Nanobody design against a Paenibacillus carbohydrate-binding domain

A glutamine, sitting beside a tyrosine in a helical stretch, was the landmark of the site studied here on a Paenibacillus carbohydrate-binding domain-containing protein. The binder was a 116-residue nanobody. All structures and effects on binding came from a prediction model and are plausible estimates, not measurements.

Target: MRYVCRKVEGPIESVKWDGLEAVSLVQVVSGEAARLQTSVKVCWSEDALMVRFDCEDDHRVATMTERDAPLYQEDVVEIFLDAAGKGRQYREFVISPRNIVYDASIGNDGEGNIDINVGWNAEGLQTSVIEGESGAWACELYIPFINFDAVPVVGTEWRSNMYRIDDDKQGNRHFWSWSPIGSVHFHLPKHFGTLVFAE

Starting nanobody: QVQLVESGGGLVRTGGSLRLSCAASGSISRNYMTKWYRQAPGLQREWIATIISGGGTRYASSVEGRFTGSRENEETVYLYLNNLEPEDTAVYYCEVFIYLTYEFYWGQGTQVTVSS

In silico complex, binder last:
Amino acid sequence: MRYVCRKVEGPIESVKWDGLEAVSLVQVVSGEAARLQTSVKVCWSEDALMVRFDCEDDHRVATMTERDAPLYQEDVVEIFLDAAGKGRQYREFVISPRNIVYDASIGNDGEGNIDINVGWNAEGLQTSVIEGESGAWACELYIPFINFDAVPVVGTEWRSNMYRIDDDKQGNRHFWSWSPIGSVHFHLPKHFGTLVFAE
Amino acid sequence: QVQLVESGGGLVRTGGSLRLSCAASGSISRNYMTKWYRQAPGLQREWIATIISGGGTRYASSVEGRFTGSRENEETVYLYLNNLEPEDTAVYYCEVFIYLTYEFYWGQGTQVTVSS
């Protein structure tokens, strides 16, 4: 899975999202269509990665109100960013429909040992949740590059995946991703897609 | 590995109460979610309650106000069934989801029978 991440100017408020290509999230296990549409667009500026999720929705489960609460137990969107591309250290960003943020630095030794540092907080991270029609919502993330070891240039490739967790009215949890994994285990970097930084 | 055992089912009259227990054994000391489901004969399995790691709870509309879930400790979750009706007759199951490992575990179920 590859996504061409176009360079744009200005702050996230000025991004013309309608002109950018979207990816759709699919069932993380099977790769089949999700029951609710989730479209994701990614672009970048000199200073930051910018991400927009557009979510269809019919039932929201989001009760937590504290930063770094375990949001992944309820409805969320997520992006994992592996700037080095080695599957060893990456950043996890989780946003609820209430615009509550969970961010963490992940160490993954590739042998089933995962170290989660919830105490890591992204500097200058900005997030917003925007209400849409008929229960739909959108989430925007502004993620400054200062939070990574290097600033990307045209031609840089990052490994990444994008997720949504959705509780339905019957209490079933649904797990969706950009790059399907074959299991619900989100911390499998070998299955990540590639963000290609382009003009 | 984790094993789950439900208990506390039985025969009770309409209006009665029961306490179900979901006891986990093994290395279960991390954040996890417990859900309760029930399945009546000839029907599909129905979600009835969720208890998250911090103790927060959610309920299906069919049981809200009558059923209460609580976390006793890291290994045991209770479901209190009050004002039981014959329509609550089912096998009750717990499911545990362990966030760190993304693993699901199910118990074998406990029978609840509500007589008129």
């Amino acid at each position: 899975m590859r996504y061409v991440c176009r360079k744009v100017e200005g702050p996230i408020e000025s991004v013309k999202w309608d002109g950018l290509e979207a990816v759709s999230l699919v069932q993380v296990v099977s790769g089949e269509a999700a029951r609710l549409q989730t479209s994701v667009k990614v672009c970048w500026s000199e200073d930051a990665l910018m991400v927009r999720f557009d979510c269809e929705d019919d039932h929201r489960v989001a009760t937590m109100t504290e930063r770094d609460a375990p949001l992944y137990q309820e409805d969320v969107v997520e992006i994992f960013l592996d700037a080095a591309g080695k599957g060893r250290q990456y950043r996890e960003f989780v946003i609820s429909p209430r615009n509550i943020v969970y961010d963490a630095s992940i160490g993954n030794d590739g042998e089933g040992n995962i170290d989660i540092n919830v105490g890591w907080n992204a500097e200058g991270l900005q997030t917003s949740v925007i209400e849409g029609e008929s229960g739909a919502w959108a989430c925007e993330l502004y993620i400054p590059f200062i939070n990574f070891d290097a600033v990307p240039v045209v031609g840089t490739e990052w490994r990444s995946n994008m997720y949504r967790i959705d509780d339905d009215k019957q209490g079933n949890r649904h797990f969706w991703s950009w790059s399907p994994i074959g299991s619900v285990h989100f911390h499998l970097p070998k299955h990540f897609g590639t963000l290609v930084f382009a003009e | 590995q984790v094993q789950l055992v439900e208990s506390g089912g039985g025969l009770v009259r309409t209006g009665g109460s029961l306490r179900l227990s979901c006891a986990a054994s093994g290395s279960i000391s991390r954040n996890y979610m417990t859900k309760w489901y029930r399945q009546a004969p000839g029907l599909q399995r129905e979600w009835i309650a969720t208890i998250i790691s911090g103790g927060g709870t959610r309920y299906a509309s069919s049981v809200e106000g009558r059923f209460t879930g609580s976390r006793e400790n890291e290994e045991t979750v209770y479901l209190y069934l009050n004002n039981l009706e014959p329509e609550d007759t089912a096998v009750y199951y717990c499911e545990v989801f362990i966030y760190l490992t993304y693993e699901f575990y199910w118990g074998q179920g406990t029978q609840v029978t509500v007589s008129s």

Numbering runs sequentially along each chain, not by an antibody scheme. At the start, that glutamine, target Gln73, met the nanobody's CDR1 and CDR2, while CDR3 lay against target Tyr72, Phe175 and the Val184–His187 loop. Edited residues always belong to the nanobody and their contact partners to the target. Each trial was compared with the parent, the best design up to that point.

Trial 1. Met33→Leu/Ser53→Thr/Tyr102→Phe touched all three CDRs. Met33 had packed against target Gln73 and Arg173, Ser53 had hydrogen-bonded to Gln73 through backbone and side chain, and Tyr102 had covered Val184–His187. Predicted affinity fell. Leu33 lost Gln73 and Phe102 lost His187, while Thr53 kept both bonds and nanobody Leu100 gained Ile116. These small shifts did not single out a cause.

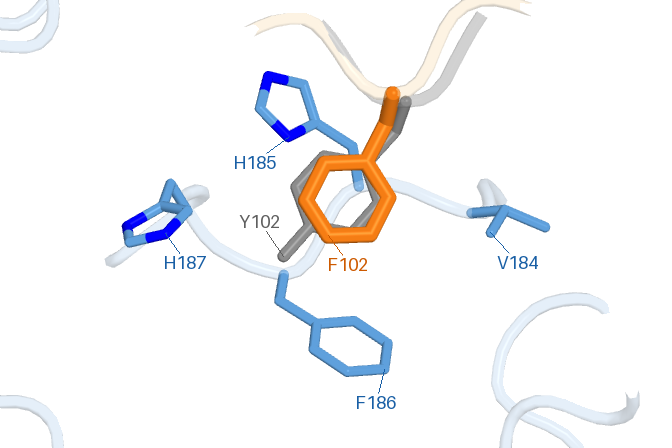
Tyr102→Phe beside target Val184–His187, with the old side chain gray, the new one orange and target residues blue. Only one of the repeated predictions is pictured each time, with dashes for its possible hydrogen bonds; the text follows the consensus of the predictions, so the two can differ.

Trial 2. Asn31→Lys/Phe97→Leu replaced a CDR1 hydrogen bond partner of target Tyr72 and a CDR3 ring resting on Phe175. Predicted binding was far weaker, and the model could not place the nanobody reliably. Lysine may have been too long for the bond, or leucine a poor substitute for ring-on-ring packing.

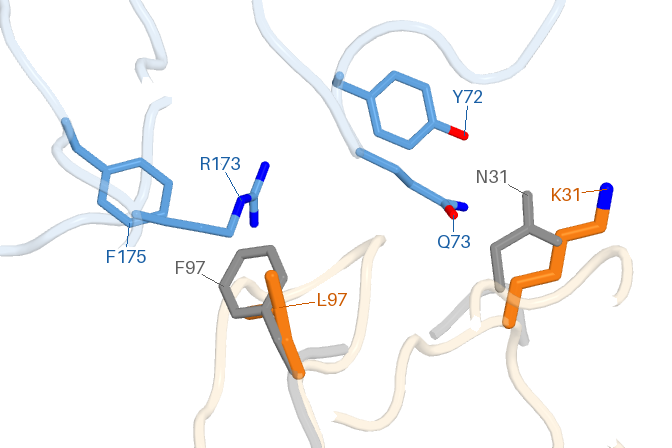
Asn31→Lys/Phe97→Leu, overlaid on the parent's pose, with target Tyr72, Gln73, Arg173 and Phe175.

Trial 3. In Ser53→Ala/Arg58→Val/Leu100→Phe, the serine had bonded to target Gln73, and the CDR3 leucine had grazed Ile116 and His185. Arg58, in CDR2, had lain on Val61 and formed salt bridges with Glu74 and Asp167. The modelled interface deteriorated sharply, leaving no dependable pose. Removing both a hydroxyl and a positive charge plausibly stripped CDR2 of its polar anchors.

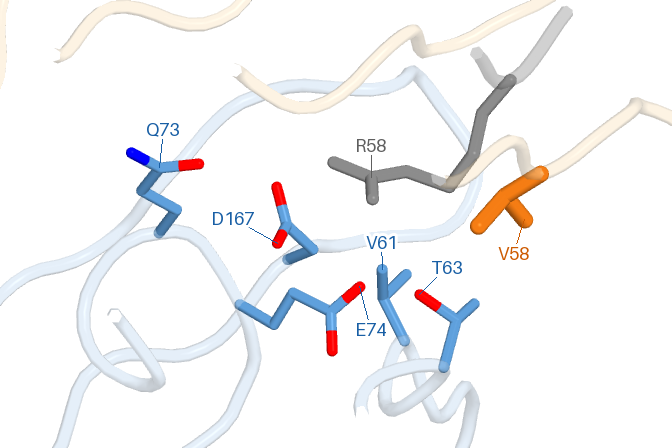
Arg58→Val with target Val61, Thr63, Gln73, Glu74 and Asp167.

Trial 4. Met33→Ala/Tyr99→Pro/Tyr102→Phe altered residues that had packed, respectively, on target Gln73 and Arg173, on Tyr72, and on Val184–His187. The set was predicted to impair binding severely, and the pose became uncertain. Alanine offers little packing surface, and proline may have distorted CDR3 as well as removing a ring.

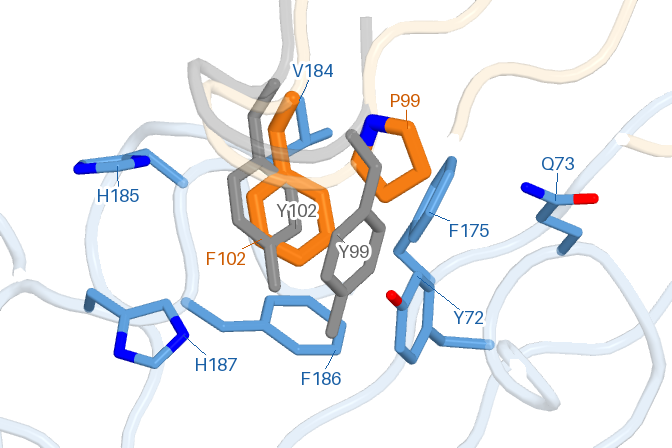
Tyr99→Pro/Tyr102→Phe near target Tyr72, Phe175 and Val184–His187.

Trial 5. Asn31→Asp/Tyr99→His changed two neighbours of target Tyr72, the first hydrogen-bonded to it and the second packed against it. Predicted affinity rose, and this design became the parent. Asp31 bonded to both Tyr72 and Gln73 and also packed on Tyr72, while His99 preserved the ring contact. The carboxylate, a strong hydrogen bond acceptor, probably suited this pair, although histidine may also have contributed.

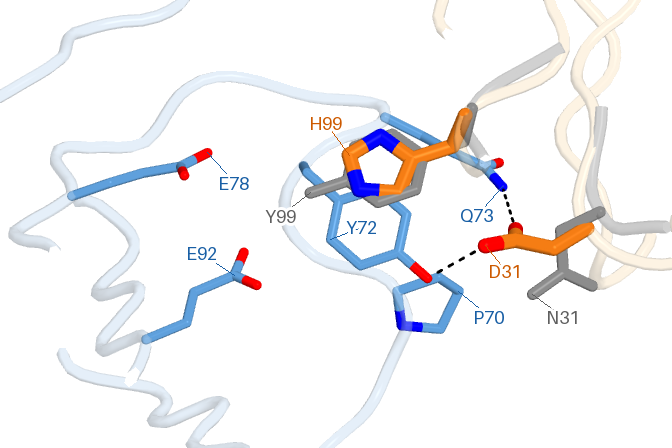
Asn31→Asp/Tyr99→His with target Pro70, Tyr72, Gln73, Glu78 and Glu92.

Trial 6. Asp31→Tyr/Ser53→Asn/Arg58→Asn exchanged the residues bonded to target Tyr72 and Gln73, along with the arginine paired with Asp167. Predicted binding was much weaker, with no trustworthy placement. The replacements were all polar, but probably could not reproduce the reach and charge of the originals.

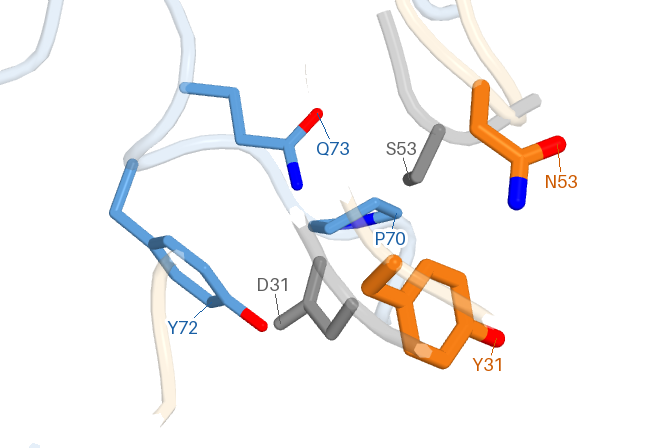
Asp31→Tyr/Ser53→Asn near target Pro70, Tyr72 and Gln73.

Trial 7. Ile52→Asn/Arg58→Met lay within CDR2, where Ile52 had packed on target Gln73 and Arg58 had contacted Val61 and Asp167. The modelled interface deteriorated. Asn52 bonded to Thr63 and Glu74 and packed on Met64 and Gln73, but Met58 retained only Val61. The lost salt bridge seemed to outweigh the new hydrogen bonds.

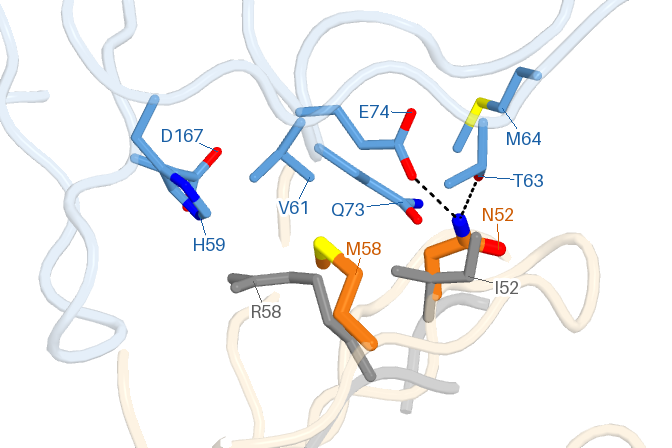
Ile52→Asn/Arg58→Met with target Val61, Thr63, Met64, Gln73, Glu74 and Asp167.

Trial 8. Met33→Leu/Ile52→Asn/Tyr102→Gly changed two residues packed on target Gln73, with Met33 also touching Arg173, and the ring covering Val184–His187. The combination was predicted to improve binding and became the parent. Leu33 kept Arg173, Asn52 packed on Met64 and Gln73 and bonded to Glu74, and Gly102 only brushed Val184 and His185.

Elsewhere, nanobody Phe97 gained Val184, Leu100 gained Ile114, and Arg58 bonded to the Asp168 backbone. Removing the ring may have let CDR3 settle differently, though no edit was isolated. The result also pointed to Met58 as the likelier liability in trial 7.

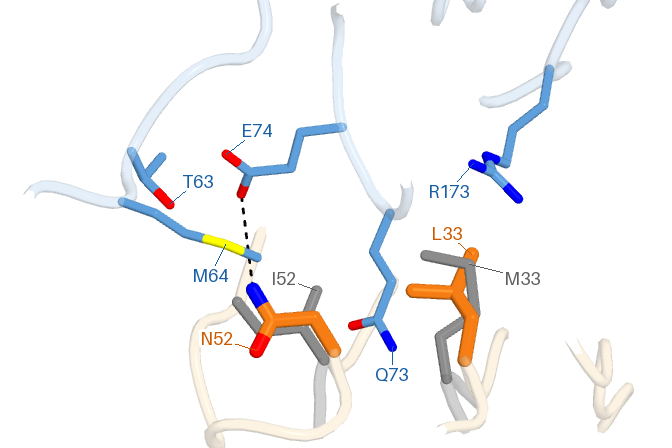
Met33→Leu/Ile52→Asn with target Thr63, Met64, Gln73, Glu74 and Arg173.

Trial 9. Asp31→Asn/Arg58→Tyr/His99→Tyr restored two starting residues beside target Tyr72 and replaced the arginine contacting Val61, Asp167 and Asp168. Predicted affinity fell. Asn31 lost its bonds to Tyr72 and Gln73, and Tyr58 kept only Val61. Tyr99 added packing on Phe186 and bonds to Glu78 and Glu92, apparently too little to compensate.

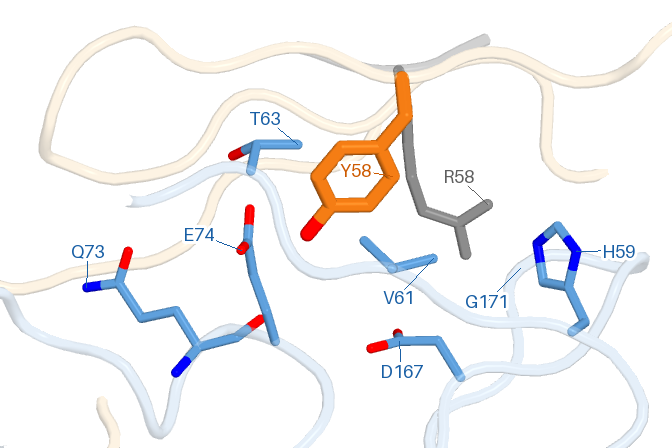
Arg58→Tyr with target His59, Val61, Thr63, Glu74 and Asp167.

Trial 10. Asp31→Thr/Tyr32→His altered CDR1, where Asp31 had bonded to target Tyr72 and Gln73 and Tyr32 had only skimmed Gln73. Predicted binding was essentially unchanged, and the parent was kept. Thr31 packed on Pro70, Tyr72 and Gln73, and the His32 backbone bonded to Gln73. These gains may have balanced the loss of aspartate's bonds.

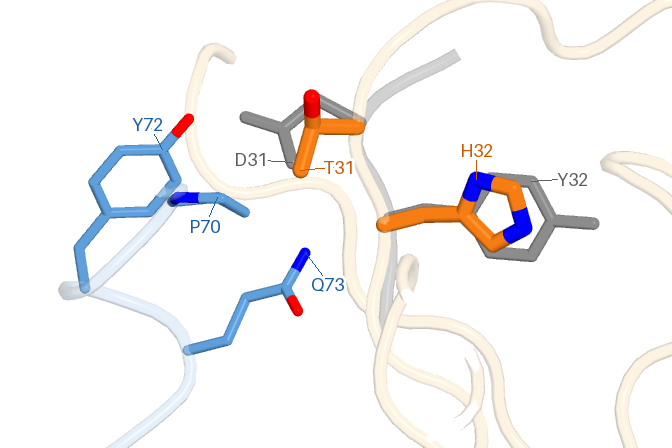
Asp31→Thr/Tyr32→His with target Pro70, Tyr72 and Gln73.

Trial 11. Tyr32→Pro/Phe104→Tyr replaced the CDR1 ring at the edge of target Gln73 and a CDR3 ring packed on Val184. The modelled interface improved, making this the parent. Pro32 bonded to Gln73 through its backbone, whereas Tyr104 made only glancing contact with Phe175 and Val184.

Nanobody Asp31 gained Pro70 and traded its side-chain bond to Gln73 for a backbone one. Asn52 lost Gln73, and Lys35 came close to the like-charged target Arg173. Proline may have stiffened CDR1 in a useful shape, but its effect was not separated from that of Tyr104.

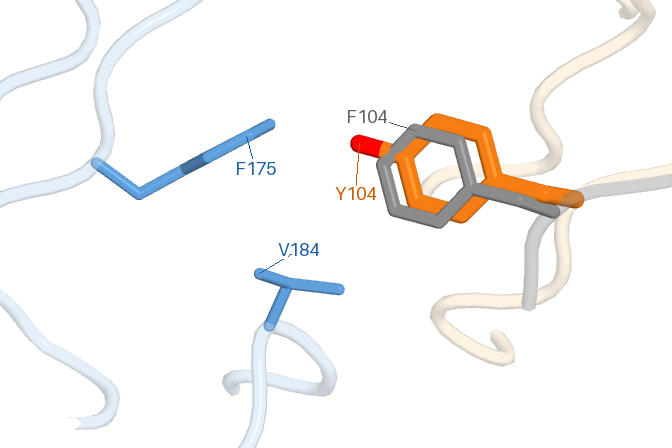
Phe104→Tyr with target Phe175 and Val184.

Trial 12. Arg30→Ile/Asn52→Ile changed a CDR1 residue lightly touching target Ile116 and Val118 and a CDR2 residue packed on Met64. Predicted affinity held about level, so the parent stayed. Ile30 made no lasting contact, and Ile52 still packed on Met64. Neither position appeared to need a polar side chain in this setting.

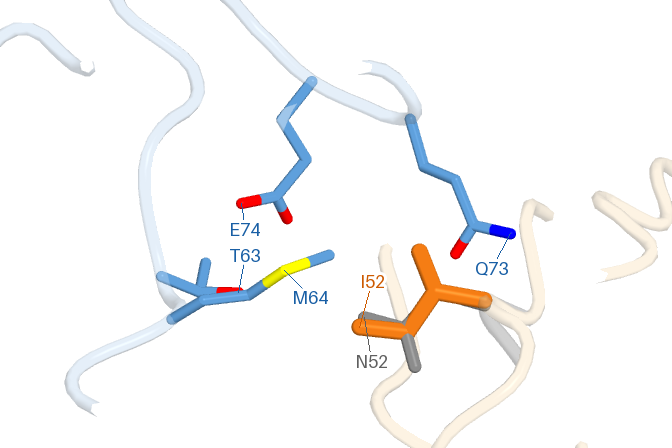
Asn52→Ile with target Thr63, Met64, Gln73 and Glu74.

Trial 13. Ser53→Asp/Tyr104→Trp replaced the serine bonded twice to target Gln73 and the ring on the fringe of Phe175 and Val184. Predicted binding was far weaker. Asp53 packed on Gln73 but kept only the backbone bond, Trp104 remained peripheral, and nanobody Asp31 lost Pro70. A carboxylate normally cannot donate a hydrogen bond as a hydroxyl does, which may explain part of the drop.

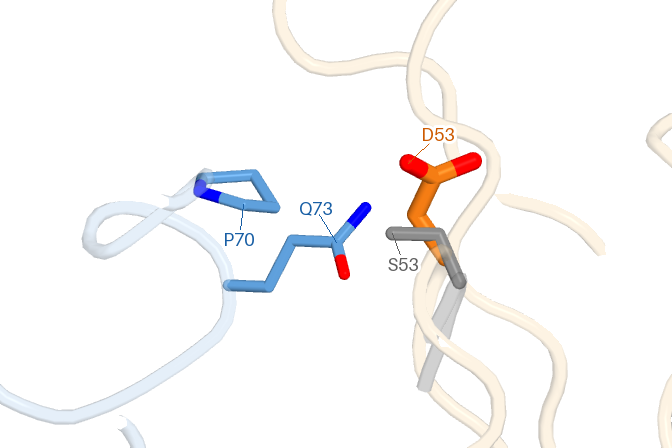
Ser53→Asp with target Pro70 and Gln73.

Trial 14. In Asp31→Gly/Lys35→Arg/Leu100→Ser, Asp31 had engaged target Pro70, Tyr72 and Gln73, and Lys35 had bonded to the Gly171 backbone beside Arg173. Leu100 had packed on Ile114 and Ile116, with a backbone bond to His185. The edits were predicted to impair binding. Arg35 reproduced the lysine's contacts, but Gly31 and Ser100 kept only their backbone bonds. Lost side-chain contacts at those two positions were the likely cost.

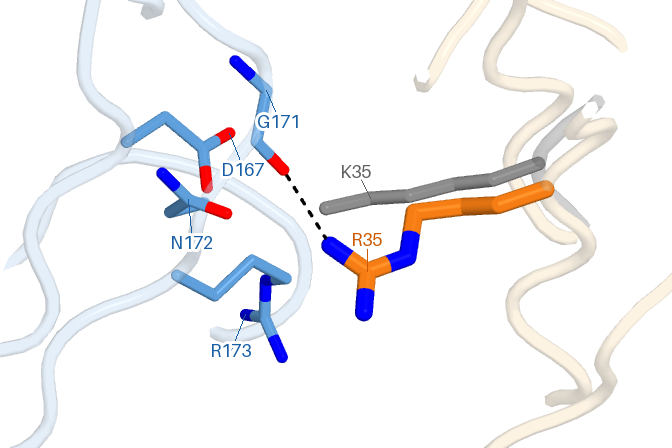
Lys35→Arg with target Asp167, Gly171, Asn172 and Arg173.

Trial 15. Ser53→Trp/Arg58→Ile put hydrophobic side chains in place of the CDR2 partners of target Gln73 and of Val61 and Asp167. Predicted affinity fell. Trp53 spread over Met64, Ala69 and Pro70 and kept the backbone bond to Gln73, while Ile58 held only Val61. The extra packing apparently did not repay the missing hydroxyl bond and salt bridge.

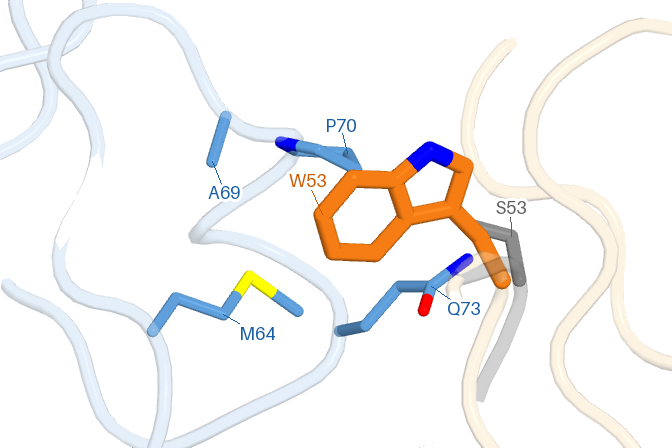
Ser53→Trp with target Met64, Ala69, Pro70 and Gln73.

Trial 16. Asp31→Tyr/Pro32→Val/Leu33→Phe rebuilt a CDR1 stretch that had bonded to target Tyr72 and Gln73 and packed on Pro70 and Arg173. The modelled interface deteriorated greatly. Tyr31 and Phe33 still packed, but positions 31 and 32 lost their hydrogen bonds, and nanobody His99 lost its contact with Phe186. The bulkier residues may have pushed the loop out of register.

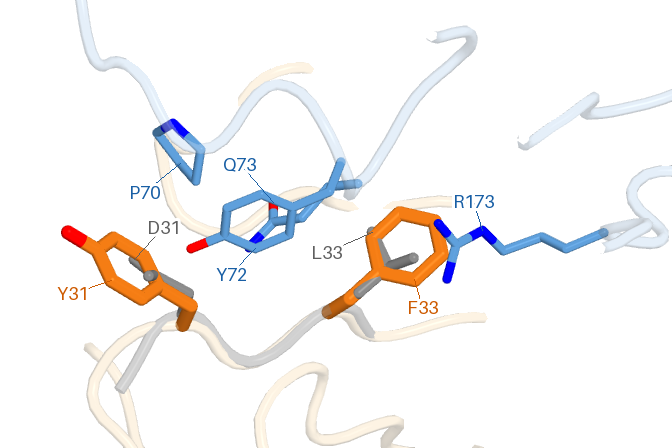
Asp31→Tyr/Leu33→Phe with target Pro70, Tyr72, Gln73 and Arg173.

The best design was that of trial 11, carrying Asn31→Asp/Tyr32→Pro/Met33→Leu/Ile52→Asn/Tyr99→His/Tyr102→Gly/Phe104→Tyr. Its interface was modelled with confidence, and its predicted binding was far stronger than that of the starting nanobody.

Final nanobody: QVQLVESGGGLVRTGGSLRLSCAASGSISRDPLTKWYRQAPGLQREWIATINSGGGTRYASSVEGRFTGSRENEETVYLYLNNLEPEDTAVYYCEVFIHLTGEYYWGQGTQVTVSS

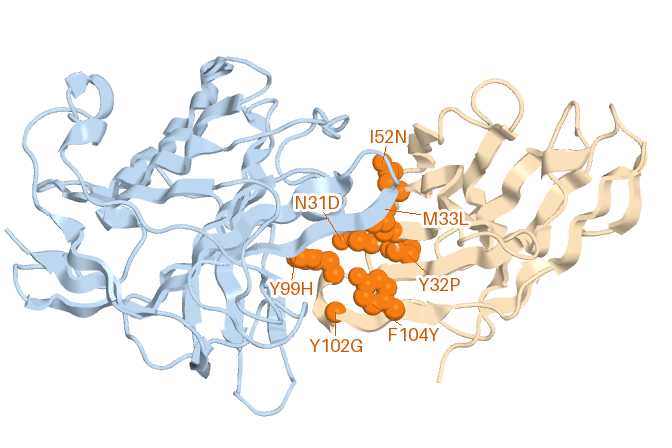
The whole final complex, with the target pale blue, the nanobody pale orange and side chains that differ from the start as orange spheres.

The predictions favored a close network of hydrogen bonds around target Tyr72 and Gln73. It came from a short acceptor at nanobody position 31, the backbone of residues 31, 32 and 53, and the small hydroxyl side chain of Ser53. They also favored a long, positive side chain at 58, reaching across target Val61 to Asp167. Every variant that replaced Ser53 or Arg58 had weaker predicted binding, although each carried other edits too.

Around these anchors, the favored packing placed nanobody Leu33 on target Arg173, Phe97 on Phe175 and Val184, His99 on Tyr72 and Phe186, and Leu100 on Ile114 and Ile116. Nanobody Lys35 and framework Trp47 held the region around target Gly171. Positions 30 and 52 appeared tolerant, and 102 did not need a ring. The predictions argued against bulky residues at 31, loss of the charge at 58, and trading the polar anchors for hydrophobic surface.